Mutating a nanobody against a DUF7709 domain-containing protein

Target sequence: MTKVAGLDQLSVINQKVVGEGEVLPQVVLKDGSQVQTGTVATMLHNIELYNVGQRGQIEEELKIAIPTLVKVGLFDLFQVDEWINGTNAGRTFVGLHAKAYLQQKEQENN

Starting nanobody: QVQLQESGGGLVQAGGSLRLSCAASGSIFNIEYMGWYRQAPGKQREFVAISFETIKQYAGSVKGRFTISRDNAKNTVYLQMNSLEPEDTAVYYCNVGADYGDYWGQGTQVTVSA

Backbone model:
């Protein structure tokens, strides 16, 4: 079982999108990777905050989510270039950092 | 506050070239990306090009004709526009993403005559 980067931080961060007392489980995927649930929902919430001008912690929370978002296949369905080529600032931020992460992972595997 | 100073727009004949510049100044901290968008009359603003770290991304309609570059020491982004076509006519906007926000320039008019 391999923790996807940012797991422990996301377990706290993602609580912002659920009600008090709710538990977002961590799950082990078929390839043995452990991921934090609620990460897509939290990303969507943080993109809205980014777009109305919040920065700093919001930027860090979005970056921390990238490894998990990649692992669960978000950018297989929605290619990072689609995020960058639009006019939504938060999508652009996420798309650029995801593209940089994917390029780094590609270099590490070669 | 961040101020963006755009320059380099103007009137050019089809097939010609222009170079746009945008310098960011003021309370800028950790610029992440710099880019260019454009808006033609009666149309929505559209993505043109963006520079982030080693990544340079272009809209399909300008790929091969436009080149984005940055001078990080001057916090300045450039757009070299070659082989201009009348459909490139638009107001071009500089866009900067930094720690304190997402900033837009006032726009510079580019007009390409047939």
């Amino acid at each position: 079982m391999t923790k996807v980067a940012g797991l422990d931080q996301l377990s706290v961060i993602n609580q912002k999108v659920v009600g008090e007392g709710e538990v977002l489980p961590q799950v082990v995927l078929k390839d043995g990777s452990q991921v934090q649930t609620g990460t897509v929902a939290t990303m969507l919430h943080n993109i809205e905050l980014y777009n109305v001008g919040q920065r700093g912690q919001i930027e860090e929370e979005l970056k921390i989510a990238i490894p998990t978002l990649v692992k669960v296949g978000l950018f297989d369905l929605f290619q990072v270039d689609e995020w960058i080529n639009g006019t939504n600032a938060g999508r652009t931020f996420v798309g650029l950092h995801a593209k940089a992460y994917l390029q780094q992972k590609e270099q590490e595997n070669n | 506050q961040v101020q963006l100073q755009e320059s380099g727009g103007g009137l050019v004949q089809a097939g010609g070239s222009l170079r746009l510049s945008c310098a960011a100044s003021g309370s800028i901290f950790n610029i992440e990306y710099m880019g260019w968008y454009r808006q033609a009359p009666g149309k929505q603003r559209e993505f043109v090009a963006i520079s982030f770290e080693t990544i340079k991304q272009y809209a399909g309609s300008v790929k091969g004709r436009f080149t984005i570059s940055r001078d990080n020491a001057k916090n300045t982004v450039y757009l070299q526009m070659n082989s201009l076509e009348p459909e490139d006519t638009a107001v071009y906007y500089c866009n900067v993403g930094a720690d304190y926000g997402d900033y837009w320039g006032q726009g510079t008019q580019v007009t390409v005559s047939a």

The site is mostly helical. On the target it takes in Y50, E59, D81, I84, N85 and a stretch running through T92, F93, L96, H97, K99, A100 and Q103, with R55, G86 and T87 on loops. Residues are numbered sequentially along each chain, not by an antibody scheme.

Every structure here, and every gain, loss or tie, is computed rather than measured. Each variant is built on and compared with the template, meaning the best design so far. The first template is the starting nanobody, which has no reliably modelled position on the target.

1. When Y100S is applied in CDR3, contact with the target should strengthen greatly. The nanobody now settles into a defined pose, although S100 itself makes no lasting contact. The benefit is presumably indirect: the bulky tyrosine may obstruct docking or favor an unsuitable loop shape. This variant becomes the template.

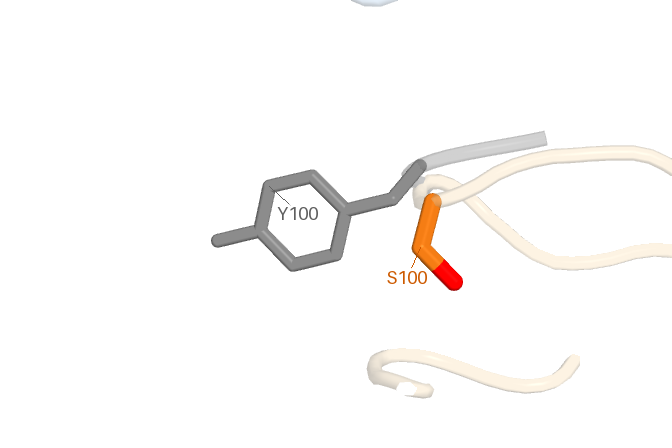
Y100S, with no target residue near enough to draw; close-ups show the old side chain in gray, the new one in orange and target residues in blue. Throughout, dashed lines are the polar contacts of just the one model drawn; the discussion ignores those that don't recur across predictions.

2. Swapped into the template, I55W in CDR2 severely impairs predicted binding. I55 rests against target K99 and A100, and with tryptophan there the model cannot place the nanobody reliably. The large indole ring probably does not fit so close to the helix. I55 stays.

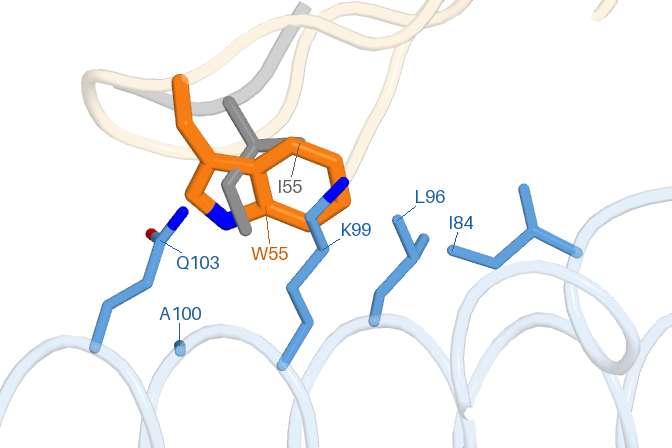
I55W beside target L96, K99, A100 and Q103.

3. The Y33P change in CDR1 helps predicted binding. Y33 lies against target T92 and L96, while proline keeps only L96. Binder E32 loses a hydrogen bond to target H97 but also escapes the like charge of target E59. Binder Q57 gains a hydrogen bond to target D81, and binder Y37 loses one to the backbone of target G86. Relief of the repulsion may tip the balance. P33 is carried forward.

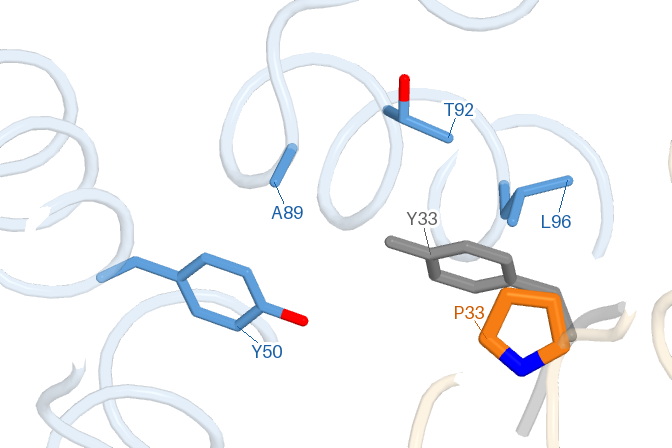
Y33P with target T92 and L96.

4. Grafting I50V+D102M onto the template greatly loosens its modelled grip. Beforehand, I50 in CDR2 sits on target L96, and D102 in CDR3 grazes target R55 and A89. Afterwards, no dependable pose remains. Valine shortens a hydrophobic contact and methionine removes a negative charge near an arginine, so either could be responsible. Neither is kept.

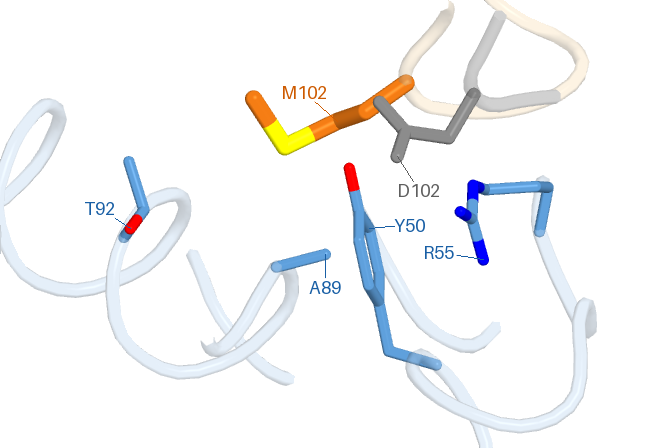
D102M near target R55, A89 and T92.

5. With Y58N in CDR2, contact with the target should weaken sharply. Both residues only brush target N85, but the pose shifts and neighboring Q57 loses its hydrogen bond to target D81. The tyrosine may support this part of the nanobody in a way that a small polar residue cannot. Y58 stays.

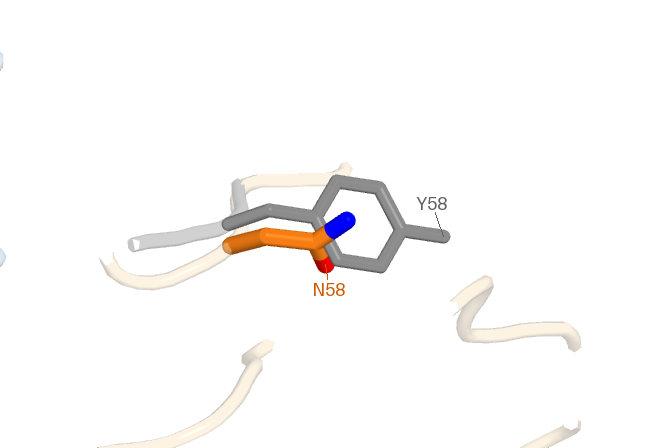
Y58N, with no target residue within drawing distance.

6. Placed in the template, I55Q badly impairs predicted binding. The isoleucine's contacts with target K99 and A100 give way to an uncertain pose. A flexible, polar glutamine is probably a poor partner for the alanine's methyl group and the lysine's hydrocarbon stem. The template is unchanged.

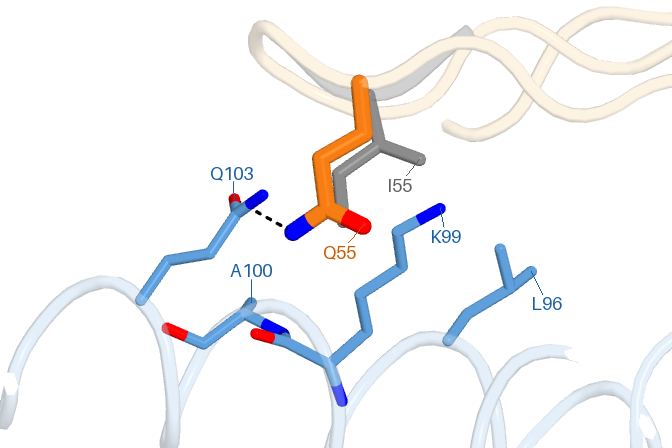
I55Q facing target K99 and A100.

7. The I55L change hurts predicted binding by a large margin. Leucine still meets target K99 and A100, just as isoleucine does, so the contacts do not explain the loss. With a larger, a polar and now an isomeric replacement all faring poorly, isoleucine's particular shape, branched next to the backbone, seems to matter. It stays.

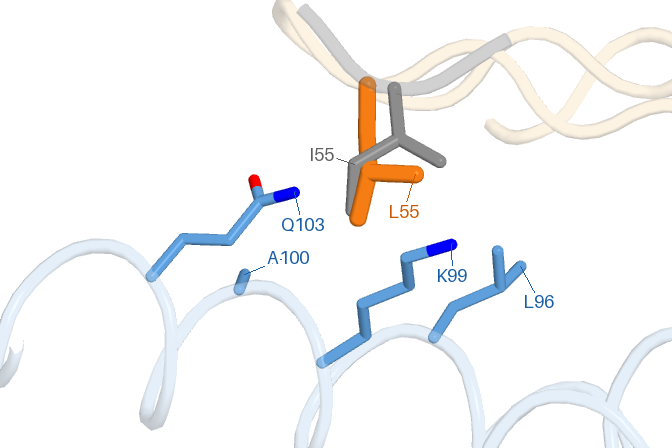
I55L alongside target K99 and A100.

8. Grafting Q57V onto CDR2 drastically loosens the template's predicted grip. Q57 hydrogen-bonds to target D81, N85 and K99 and lies against D81 and I84. A glutamine amide can both donate and accept hydrogen bonds, which suits these mixed partners. Valine can do neither, and the variant has no well-defined pose. Q57 stays.

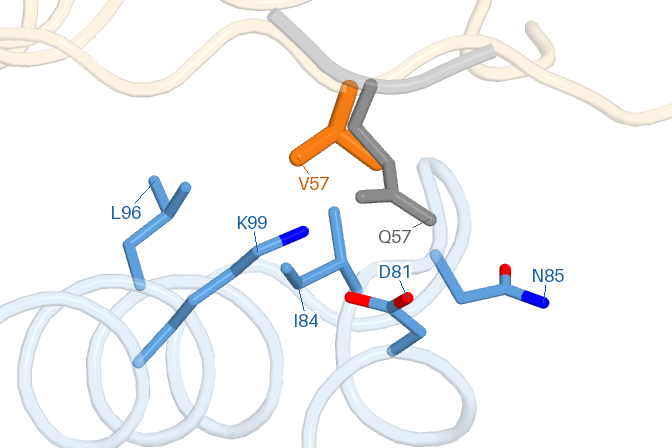
Q57V among target D81, I84, N85 and K99.

9. When Q57R+D102W is applied, contact with the target should weaken greatly. The hydrogen bonds of Q57 and the light touch of D102 on target R55 and A89 are replaced by an unresolved pose. Arginine could pair with target D81, but it is longer and brings positive charge toward target K99, while tryptophan adds bulk and removes an acid. Their effects cannot be separated, and both are dropped.

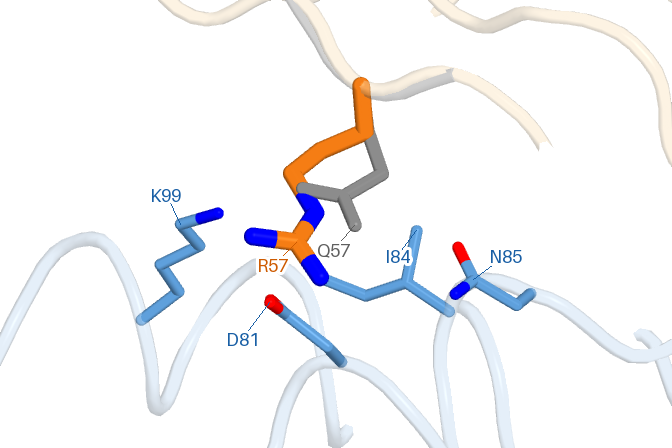
Q57R near target D81, I84, N85 and K99, with the variant overlaid on the template's pose.

10. Swapped into the template, P33Y+Q57V impairs predicted binding. Y33 adds target T92 to the L96 contact. Binder E32 meets target F93 and regains its hydrogen bond to H97, but again approaches the like charge of E59. V57 touches target I84 and K99 without glutamine's hydrogen bonds. The loss is milder than with Q57V alone, suggesting that the tyrosine helps hold the pose in this setting. The template stands.

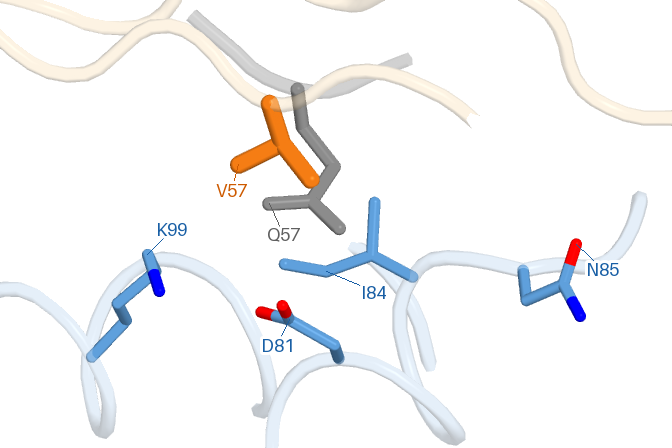
Q57V next to target D81, I84, N85 and K99.

11. The F52G change in CDR2 hurts predicted binding severely. The phenylalanine ring covers target L96 and H97, and with glycine the nanobody has no settled position. Removing the side chain likely empties a central hydrophobic contact, and may also make the loop floppier. F52 stays.

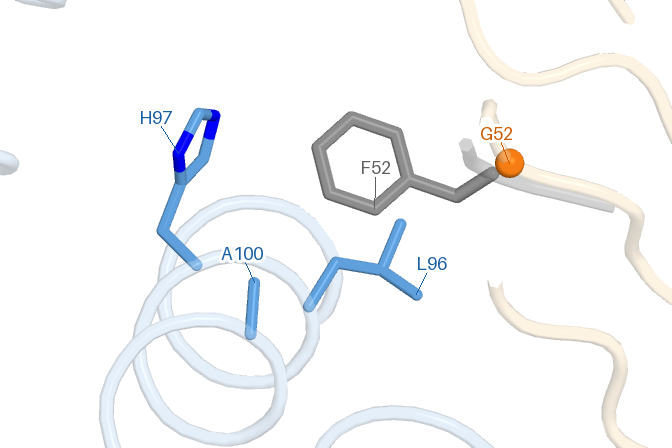
F52G by target L96, H97 and A100, with the variant superimposed on the template's pose.

12. Grafting F52A+T54K onto CDR2 greatly loosens the modelled grip. In the template, F52 covers target L96 and H97 and T54 skims target Q103, whereas the variant cannot be docked with confidence. Losing the ring could be enough, as the glycine result suggests, though the lysine may contribute. Both are discarded.

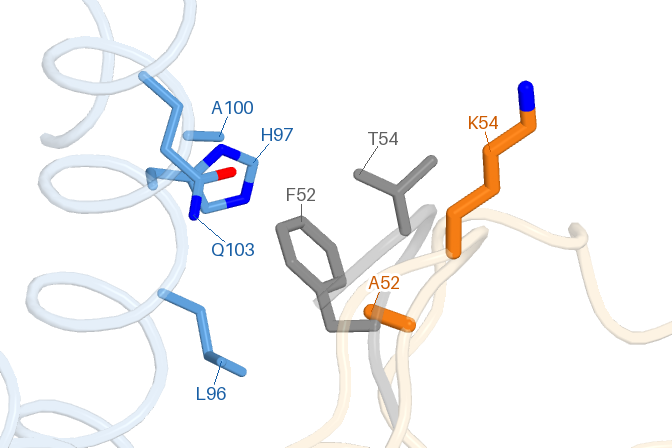
F52A+T54K with target L96, H97, A100 and Q103, the variant aligned to the template's pose.

13. With G97K in CDR3, contact with the target should strengthen. Glycine makes no consistent contact, while lysine reaches target A89 and T92. No salt bridge appears in this model, so the gain plausibly comes from a long side chain covering unused surface. K97 joins the template.

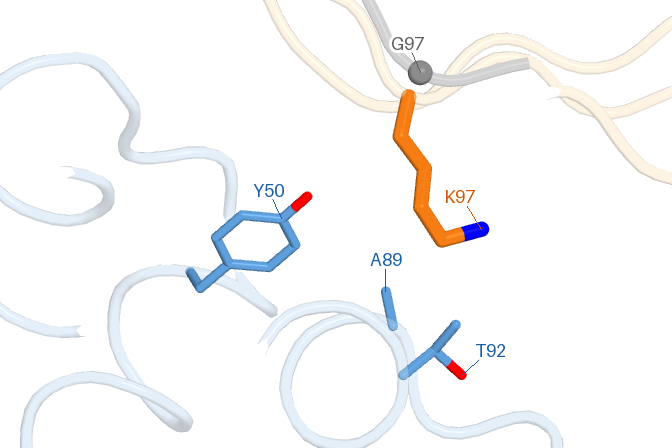
G97K near target Y50, A89 and T92.

14. Introduced into the template, F29S+P33Y in CDR1 boosts predicted binding. Position 29 stays clear of the target with either residue, while Y33 adds target F93 to proline's L96 contact. Binder K97 leaves target A89 and T92 and forms a salt bridge with target E59, despite also nearing the positive R55.

Proline was preferred earlier, so the value of tyrosine may depend on K97 being present, or S29 may help indirectly. Neither mutation can take sole credit, and both are carried forward.

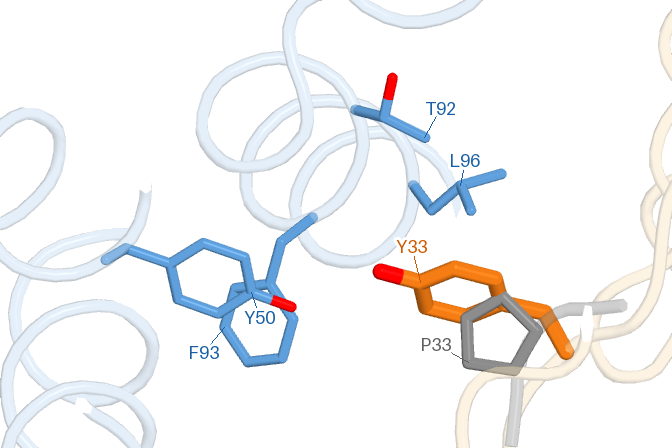
P33Y with target T92, F93 and L96.

15. The F52L+Q57P change hurts predicted binding heavily. L52 still touches target L96 and H97, but the nanobody adopts a different pose. Q57 had contacted target D81, I84 and N85 and hydrogen-bonded to N85 and K99, whereas P57 sits against target L96, K99 and A100. Losing the amide probably unmoors this end of CDR2, although the smaller residue at 52 may share the blame. The template is retained.

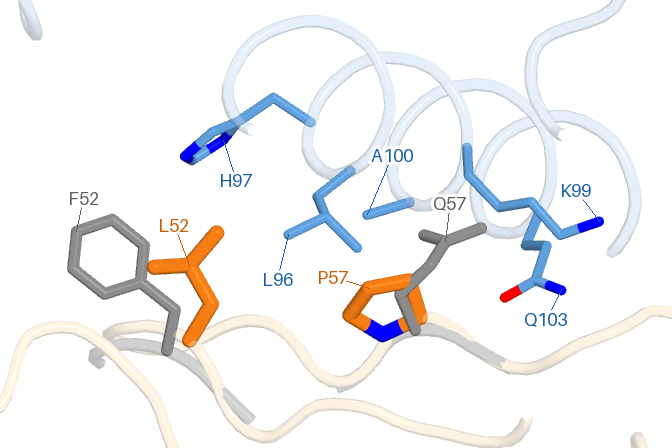
F52L+Q57P near target L96, H97, K99 and A100, with the template laid onto the variant's pose.

16. Grafting Y58L onto the template leaves its predicted grip about the same. Leucine, like tyrosine, only grazes target N85. Framework residue F47 of the binder gains a contact with target I84, while Q57 stops nestling against N85. Given the result with asparagine on an earlier template, position 58 may need hydrophobic bulk more than an aromatic ring. Y58 stays.

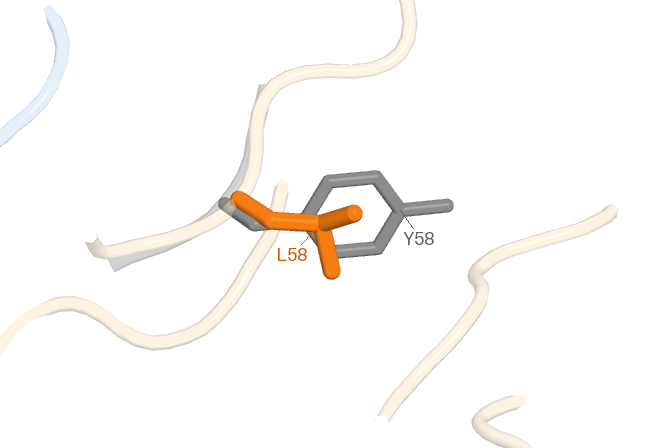
Y58L, with no target residue close enough to show.

17. When Y33A+E53D is applied, contact with the target should weaken. Alanine gives up the tyrosine's hold on target F93 and only skims L96, and the shorter acid at 53 in CDR2 loses a faint contact with target A100. The salt bridges from binder K97 to target E59 and from binder D102 to target R55 both disappear, and binder D99 nears the like charge of E59.

In return, K97 moves away from R55 to touch target T92, and Q57 regains its hydrogen bond to target D81. The missing ring is a plausible cause of the net loss, but it is not isolated here. Neither mutation is kept.

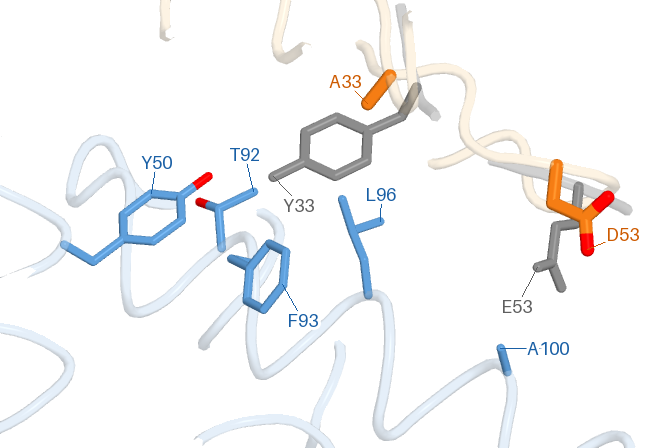
Y33A+E53D with target F93, L96 and A100.

The best design overall is variant 14, which carries F29S+G97K+Y100S and has the original tyrosine back at 33. It has a confidently modelled interface and is predicted to bind far better than the starting nanobody.

Final nanobody: QVQLQESGGGLVQAGGSLRLSCAASGSISNIEYMGWYRQAPGKQREFVAISFETIKQYAGSVKGRFTISRDNAKNTVYLQMNSLEPEDTAVYYCNVKADSGDYWGQGTQVTVSA

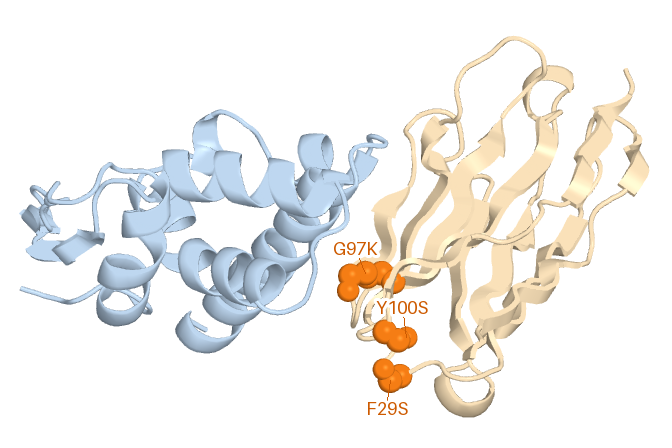
The final complex, with the target in pale blue, the nanobody in pale orange and side chains that differ from the start as orange spheres.

For this target, the predictions favor a hydrophobic cluster around target L96, made by binder Y33, I50 and F52, with the two rings extending to target F93 and H97. Position 33 depends on context, since proline is preferred on an earlier template. The models favor isoleucine at 55, against target K99, A100 and Q103, and glutamine at 57, whose amide hydrogen-bonds to target N85 and K99. Framework residues Y37 and F47 add contacts with target T87 and N85.

In CDR3, the favored design pairs K97 with target E59 and D102 with target R55, and has a small serine at 100. Two like-charge approaches remain, binder E32 to target E59 and binder K97 to target R55. The predictions argue against shrinking F52, replacing Q57, putting a small polar residue at 58, or exchanging I55, even for leucine.